A nanobody against Fumarase D, one mutant at a time

The surface this nanobody covers on Fumarase D, from Enterobacterales, is mostly helical. One stretch presents leucines and a tyrosine beside a positively charged arginine, while another mixes glutamines with nonpolar side chains and a second arginine. All structures and binding changes described here are computational predictions, not experimental observations.

Target sequence: MSKLSKQLEQNFDDACQIIGQVAIQKAARGEETTRLLLVEEIKKLAARYKILTGEEHQAMRMAIESLEDNL

Starting binder: EVQLVESGGGVVQPGGSLRLSCAASGFDFFFAIMEWVRQAPGKGPEWVSSIFPFGGATLYADSVKGRFTISRDNSKNTLYLQMNSLRPEDTALYYCARGDLDTVGGSPGDFDYSSQGTLVTVSS

Structure prediction before any mutation:
Amino acid sequence: MSKLSKQLEQNFDDACQIIGQVAIQKAARGEETTRLLLVEEIKKLAARYKILTGEEHQAMRMAIESLEDNL
Amino acid sequence: EVQLVESGGGVVQPGGSLRLSCAASGFDFFFAIMEWVRQAPGKGPEWVSSIFPFGGATLYADSVKGRFTISRDNSKNTLYLQMNSLRPEDTALYYCARGDLDTVGGSPGDFDYSSQGTLVTVSS
């Protein structure tokens, strides 16, 4: 497996964990977990990451794109 | 009301260690990006470290990488900074802050905090 292919798998796994943790925590608090609300939360994290590092967090980007696709 | 209370500062010799704590209340700590900022005498504020929620990224300024470790305990609403291999240039007043864009707009000078900080002095 190439280094690029392994990185894409890790980014996908990380994206799934981000989505799952945001959704579980919002549901535990009785909050709605629609695609748009999940995206909104993850975008806040991604924006701060970019300010701090100057780069995009690839897993957060993947999570956002996956949830926004076909909206 | 948001409250952040830092503790654990003190005077240490070069090469020493300190652990800072920040007790947080008045906001949703679990969802927050938490950060450490320091201000050396006569200088402007300098971002030190950030920890993202959900076991997310931990980020460090180049000047502290490998020496400082940020961590959080969500059950206690407490943020930590473990500082090892301290140098005289780490001497500063250390503040914790929320790095959430919803509070202040997201630049280092815009952190939403009202604390006095905790003083770290590294000298022989």
């Amino acid at each position: 497996m190439s280094k690029l292919s392994k990185q894409l798998e890790q980014n996908f796994d990380d994206a799934c964990q981000i989505i799952g943790q945001v959704a579980i925590q919002k549901a535990a608090r009785g909050e709605e977990t629609t695609r748009l609300l999940l995206v909104e939360e993850i975008k806040k994290l991604a924006a701060r990451y970019k300010i701090l590092t100057g780069e995009e967090h690839q897993a957060m980007r993947m999570a956002i794109e996956s949830l926004e696709d076909n909206l | 009301e948001v409250q952040l209370v830092e503790s654990g500062g003190g005077v240490v010799q070069p090469g020493g260690s300190l652990r800072l704590s920040c007790a947080a209340s008045g906001f949703d700590f679990f969802f927050a990006i938490m950060e450490w900022v320091r201000q050396a005498p006569g200088k402007g504020p300098e971002w030190v470290s950030s920890i993202f929620p959900f076991g997310g990224a931990t980020l460090y300024a180049d000047s502290v990488k490998g020496r400082f470790t940020i961590s959080r305990d969500n059950s206690k609403n407490t943020l930590y900074l473990q500082m090892n291999s301290l140098r005289p240039e780490d001497t500063a007043l250390y503040y914790c802050a929320r790095g959430d864009l919803d509070t202040v707009g997201g630049s280092p000078g815009d952190f939403d905090y009202s604390s006095q900080g905790t003083l770290v002095t590294v000298s022989s």

Numbering runs sequentially along each chain rather than by an antibody scheme. Each mutant is built on, and compared with, the working design, meaning the best sequence so far.

D28N+F52L yields a binder predicted to grip the target less firmly than the starting design. Binder Asp28, in the first binding loop (CDR1), forms a salt bridge with target Arg29. Binder Phe52, in CDR2, nestles among target Leu45, Arg48, Tyr49, Leu52 and Met60. The mutant cannot be placed reliably, so its contacts are unknown. Losing the charge, the broad ring or both could be responsible, and neither substitution is kept.

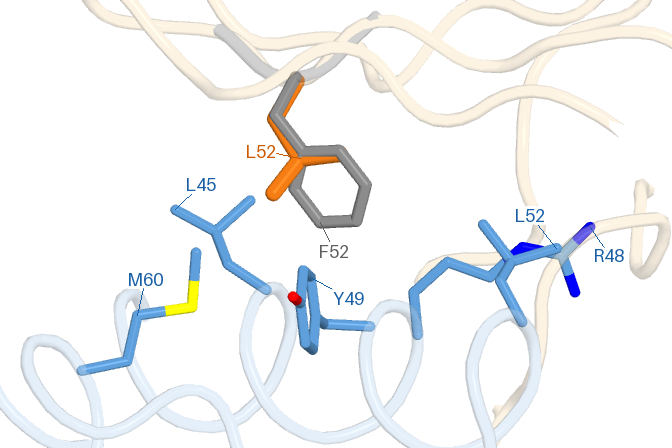
F52L overlaid on the earlier pose, with the old side chain gray, the new one orange and target Leu45, Arg48, Tyr49, Leu52 and Met60 blue. Only one of the repeated predictions is pictured each time, with dashes for its possible hydrogen bonds; the text follows the consensus of the predictions, so the two can differ.

Checked in silico, F30E looks like an upgrade and becomes the working design. Binder Phe30 rests against target Gln25, which the glutamate only grazes. Binder Asp28 now packs against target Arg29 and binder Phe54 against target Gln25, while binder Leu101 leaves target Ala47. A polar side chain may suit this lightly engaged position better than a ring, though it makes no salt bridge of its own.

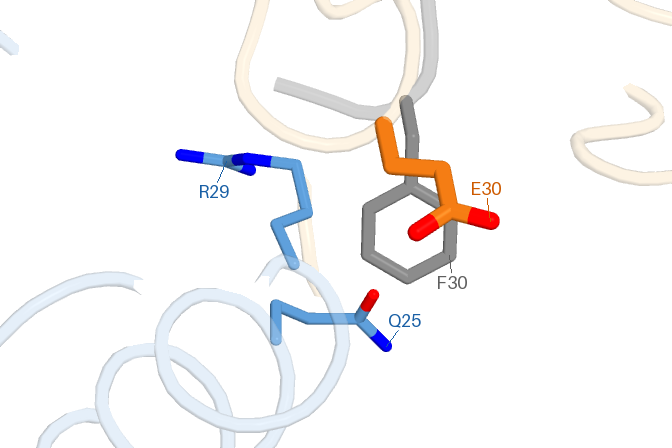
F30E beside target Gln25 and Arg29.

The I33K mutant is dropped, with far worse predicted binding. Binder Ile33, at the end of CDR1, lies against target Leu45 and Arg48, and no dependable pose emerges with lysine. A positive charge is probably unwelcome between a nonpolar leucine and an already positive arginine.

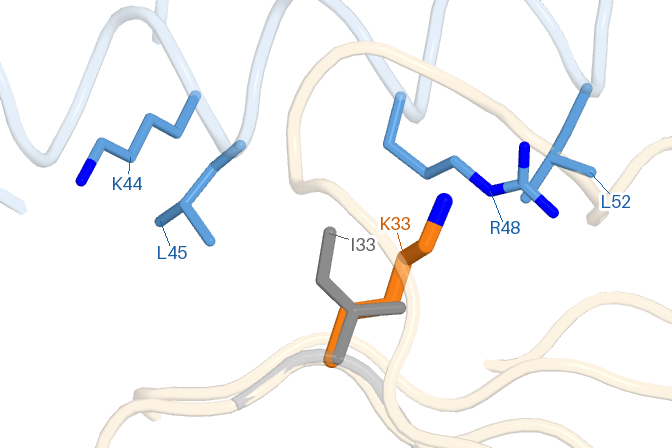
I33K overlaid on the earlier pose, with target Lys44, Leu45, Arg48 and Leu52.

The sequence containing G109W is predicted to bind about as tightly as the working design and is not adopted. Neither glycine nor tryptophan at this CDR3 position keeps a lasting contact with the target. A large ring presumably adds little without a surface to rest on.

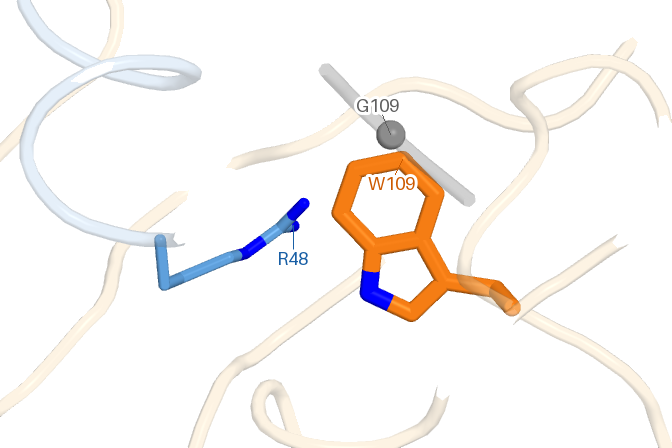
G109W near target Arg48, with the old binder overlaid on the new pose.

D28N+D110S yields a binder expected to grip far less firmly, so the working design stands. Binder Asp28 pairs with target Arg29, although it also lies near the like charge of target Glu31. Binder Asp110, in CDR3, has no consistent target partner. The mutant has no trustworthy pose. Removing the salt bridge is a plausible cause, but an effect of D110S on loop shape cannot be excluded.

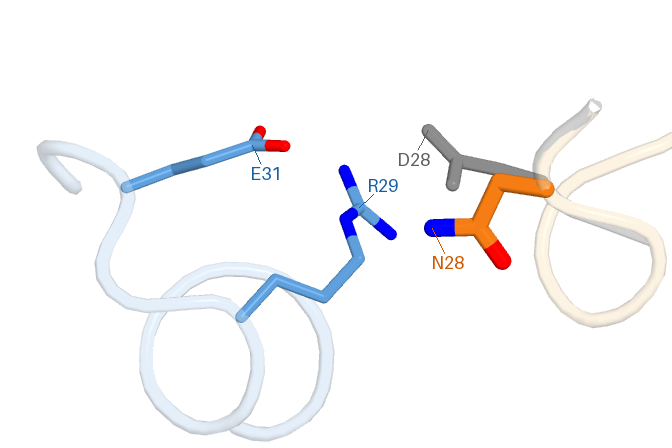
D28N overlaid on the earlier pose, with target Arg29 and Glu31.

In silico, I33L+G55H looks like a downgrade and is set aside. Binder Ile33 touches target Leu45 and Arg48, whereas leucine keeps only Arg48. In CDR2, binder Gly55 skims target Gln21, while histidine meets target Asp14. The pose shifts, bringing binder Leu101 to target Lys44 and Leu45 and parting binder Phe31 from target Lys26. Either the altered branching or the added bulk might disturb the fit.

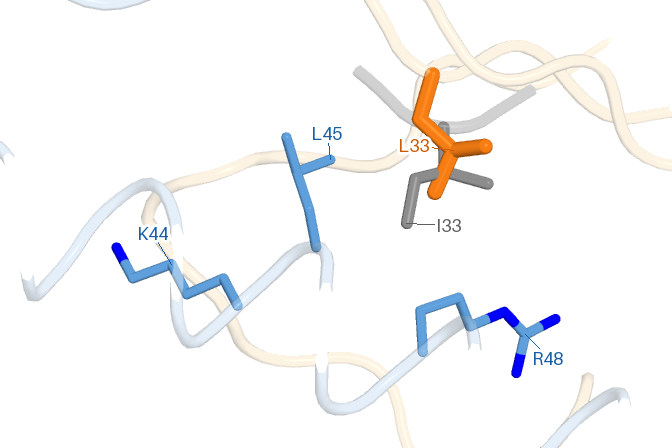
I33L with target Lys44, Leu45 and Arg48.

The F31S mutant is a keeper, predicted to bind better, and the working design now carries F30E+F31S. Binder Phe31, in CDR1, spreads over target Gln25, Lys26, Arg29 and Glu41. Serine instead makes a hydrogen bond to target Arg29, and binder Asp28 no longer sits close to target Glu31. A small hydroxyl seems to suit this polar patch better than a hydrophobic ring, even though binder Phe54 loses touch with target Leu45.

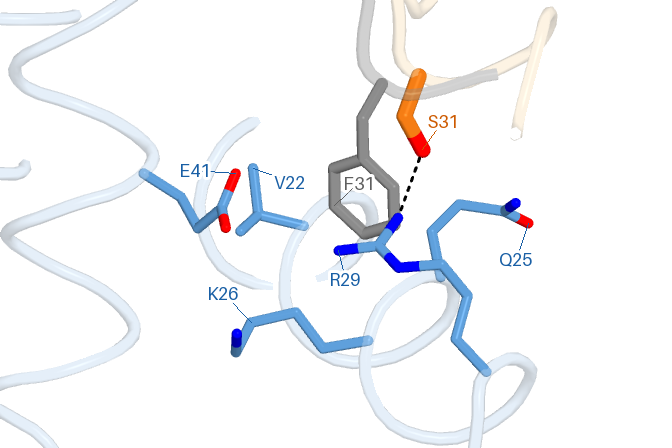
F31S among target Val22, Gln25, Lys26, Arg29 and Glu41.

The sequence containing S31E+E35F is modelled as binding far more loosely and is discarded. Binder position 31 trades its hydrogen bond with target Arg29 for a salt bridge, but brings negative charge near target Glu31 and Glu41. Binder Glu35, just beyond CDR1, gives up its salt bridge to target Arg48. The new phenylalanine leans on target Leu52, which binder Trp47 no longer reaches. Repulsion and the lost pairing may both contribute.

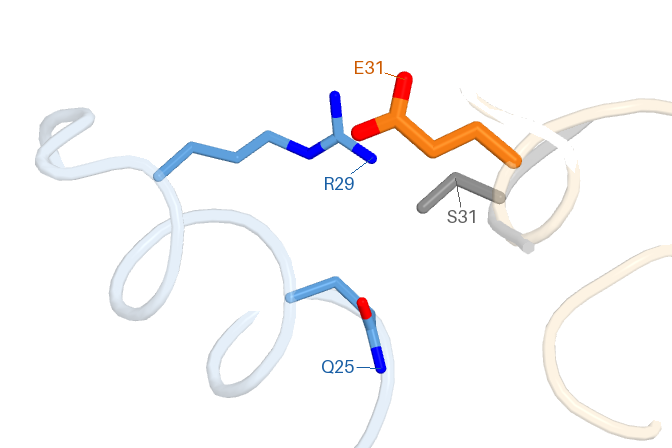
S31E beside target Gln25 and Arg29.

F52L alone yields a binder predicted to grip far less firmly and is rejected. The contacts of binder Phe52 with target Leu45, Arg48, Tyr49, Leu52 and Met60 give way to a complex with no reliable pose. Since leucine is also hydrophobic, the ring's size and flat shape are probably what this patch needs.

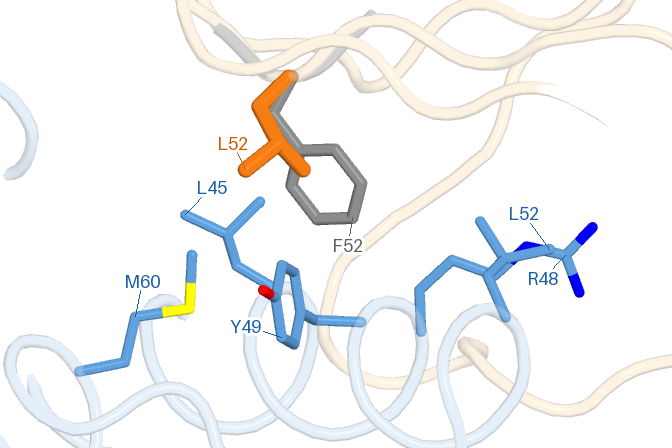
F52L overlaid on the earlier pose, amid target Leu45, Arg48, Tyr49, Leu52 and Met60.

By computation, F54I+A57L looks like an upgrade, and both CDR2 substitutions join the working design. Binder Phe54 contacts target Gln21, Val22 and Gln25, while isoleucine keeps Gln21 and reaches the nonpolar Ile18 and Leu45. Binder Leu57 rests on target Tyr49, as alanine does. The backbones of binder Pro53 and Gly55 gain hydrogen bonds to target Gln25 and Gln21, respectively. Binder Pro108 meets target Ile51, while binder Glu30 leaves target Gln25. The loop appears better seated, but the credit cannot be divided between the substitutions.

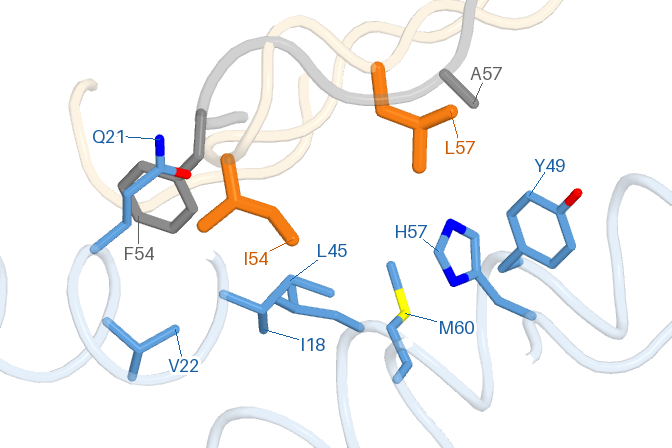
F54I+A57L with target Ile18, Gln21, Val22, Leu45, Tyr49, His57 and Met60.

The I54Y mutant brings no real predicted gain or loss, so isoleucine stays. Tyrosine gives up target Ile18, keeps Gln21 and Leu45, adds Val22 and Gln25, and hydrogen-bonds to Glu41. Meanwhile, the backbone hydrogen bonds of binder Pro53 and Gly55 disappear. These gains and losses may roughly cancel.

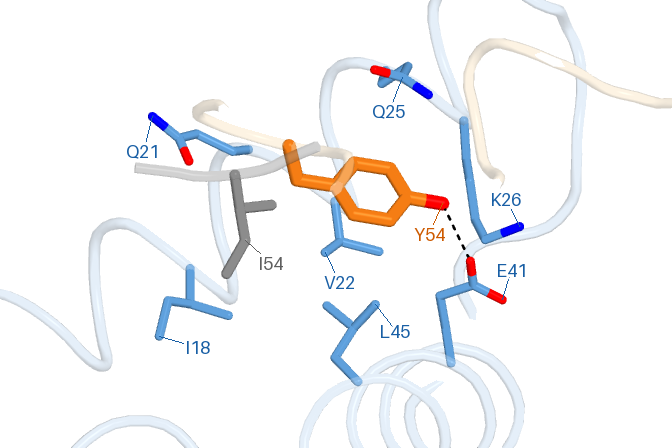
I54Y with target Ile18, Gln21, Val22, Gln25, Glu41 and Leu45.

The sequence containing L57P is predicted to bind far more loosely and is not kept. Proline still touches target Tyr49, but binder Pro53 and Gly55 lose their backbone hydrogen bonds, and binder Ile54 leaves target Leu45. A salt bridge gained between binder Asp102 and target Lys44 does not compensate. Proline restricts the backbone and lacks an amide hydrogen, so it probably distorts CDR2.

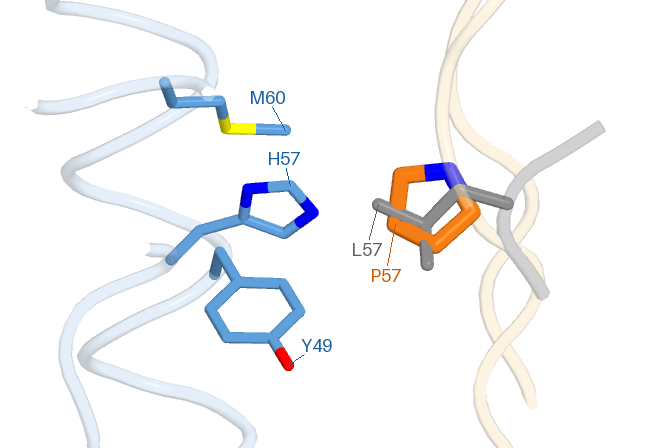
L57P beside target Tyr49, His57 and Met60.

P53S yields a binder with a far weaker computed grip, leaving the working design unchanged. Binder Pro53 sits against target Leu45, its backbone bonded to target Gln25. Serine instead bonds to target Gln21 through both backbone and side chain, and the binder takes a different pose. Here proline's rigidity and nonpolar ring may hold the loop in a useful shape.

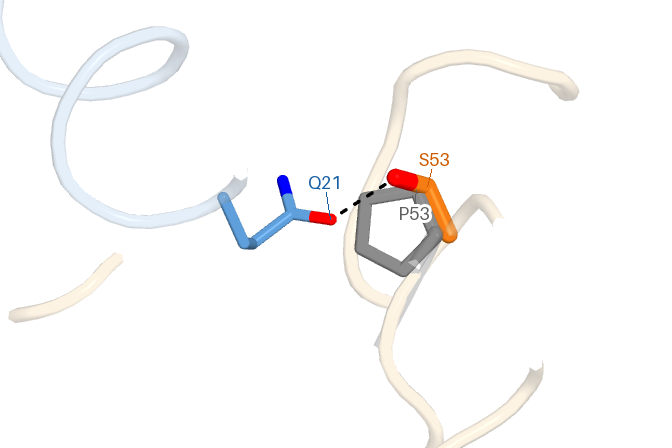
P53S near target Gln21, with the old binder overlaid on the new pose.

Checked in silico on the current working design, F52L again looks like a large downgrade and is dropped. Binder Phe52 still occupies the patch around target Leu45, Tyr49 and Met60, and the leucine mutant again cannot be positioned with confidence. The changes nearby in CDR2 apparently do not make the ring dispensable.

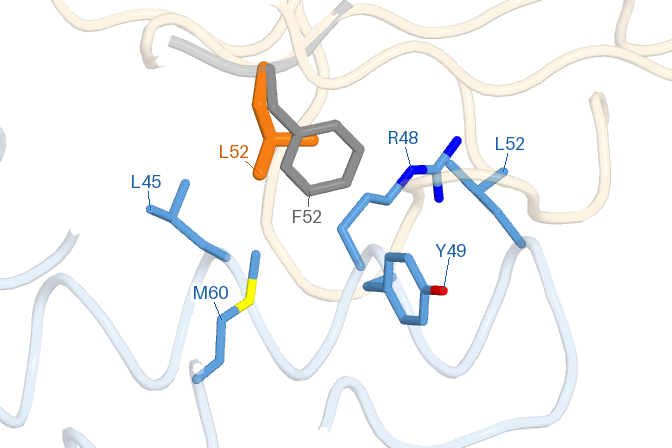
F52L overlaid on the earlier pose, facing target Leu45, Arg48, Tyr49, Leu52 and Met60.

The I54N mutant is one to drop, with far worse predicted binding. Binder Ile54 fits against target Ile18, Gln21 and Leu45, whereas asparagine finds no stable partner and the pose changes. Since phenylalanine, isoleucine and tyrosine all make contact here, the position seems to need a substantial nonpolar surface, which a small amide lacks.

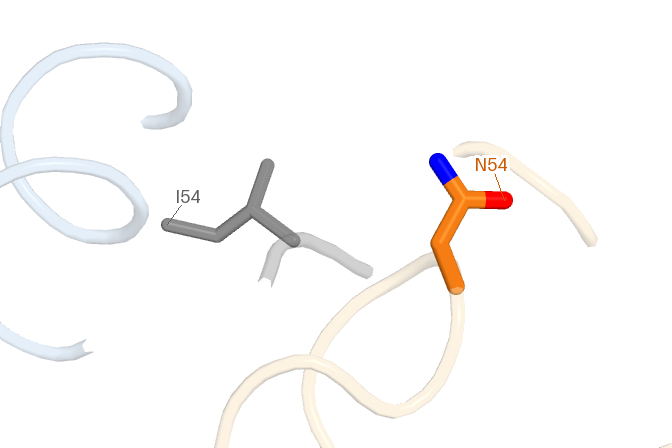
I54N with the old binder overlaid on the new pose and no target residue near enough to draw.

The sequence containing G105R binds with about unchanged tightness in the model, and glycine stays. Binder Gly105, in CDR3, only brushes target Arg48, and arginine makes no persistent contact. The added charge probably stays too far from the target to matter.

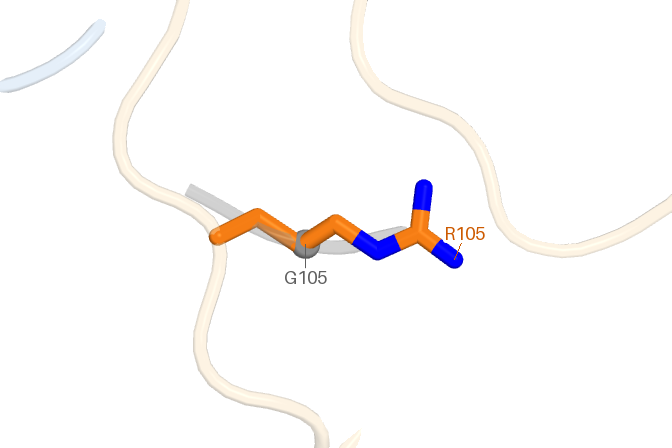
G105R, with no target residue near enough to draw.

V104D yields a binder predicted to grip about as firmly and is not carried forward. Binder Val104, also in CDR3, scarcely reaches target Arg48, and aspartate holds no steady contact. Placing an opposite charge in the neighborhood does not guarantee a salt bridge.

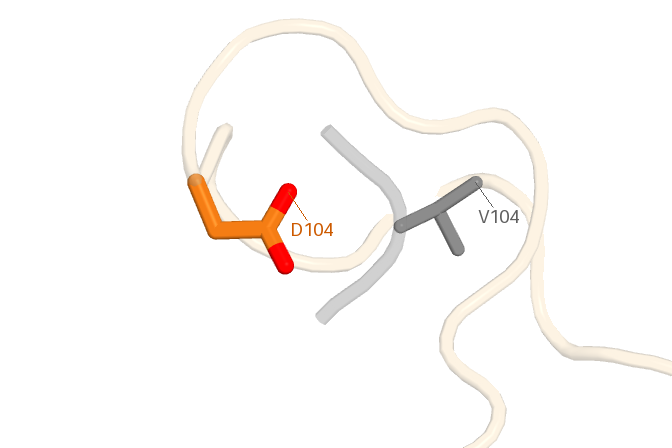
V104D with the old binder overlaid on the new pose and no target residue close enough to show.

In silico, S31F+L57P looks like a large downgrade and is rejected. Binder Ser31 by now only grazes target Gln25, while phenylalanine covers target Val22, Gln25 and Lys26. Binder Pro57 keeps the contact with target Tyr49, but binder Pro53 loses its hydrogen bond and binder Ile54 leaves target Ile18 and Leu45. L57P alone carries a large predicted penalty, so it may explain this result, and the restored ring does not rescue it.

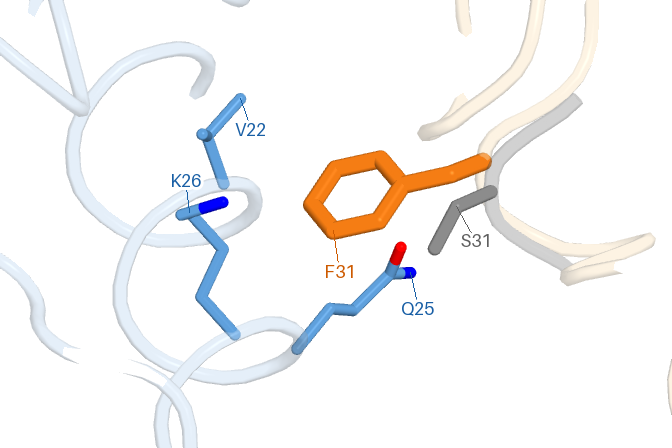
S31F beside target Val22, Gln25 and Lys26.

The best design in the series carries F30E+F31S+F54I+A57L. It is predicted to bind far better than the start, with moderate confidence in its modelled interface.

Final binder: EVQLVESGGGVVQPGGSLRLSCAASGFDFESAIMEWVRQAPGKGPEWVSSIFPIGGLTLYADSVKGRFTISRDNSKNTLYLQMNSLRPEDTALYYCARGDLDTVGGSPGDFDYSSQGTLVTVSS

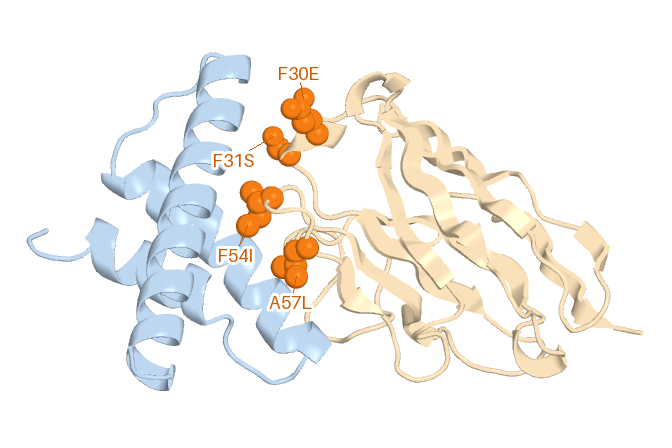
The whole final complex, with the target pale blue, the binder pale orange and side chains that differ from the start as orange spheres.

The predictions favor a binder centered on CDR2. Binder Phe52 supplies an aromatic ring for the patch around target Leu45, Tyr49 and Met60, and binder Pro53 appears to shape the loop for backbone hydrogen bonds to target Gln21 and Gln25. Binder position 54 favors nonpolar bulk, with isoleucine and tyrosine about equal, and leucine at binder position 57 is favored in combination with Ile54. Binder Ile33, Trp47, Leu59 and Pro108 extend the nonpolar contact, though the last three are never varied.

Around this core, the favored design has polar residues in place of rings at binder positions 30 and 31. It also keeps binder Asp28 and Glu35 opposite target Arg29 and Arg48, although neither salt bridge is tested alone. The substitutions at binder positions 104, 105 and 109 make little predicted difference. The clearest things to avoid in the binder, by these predictions, are lysine at 33, leucine at 52, serine at 53, asparagine at 54 and proline at 57.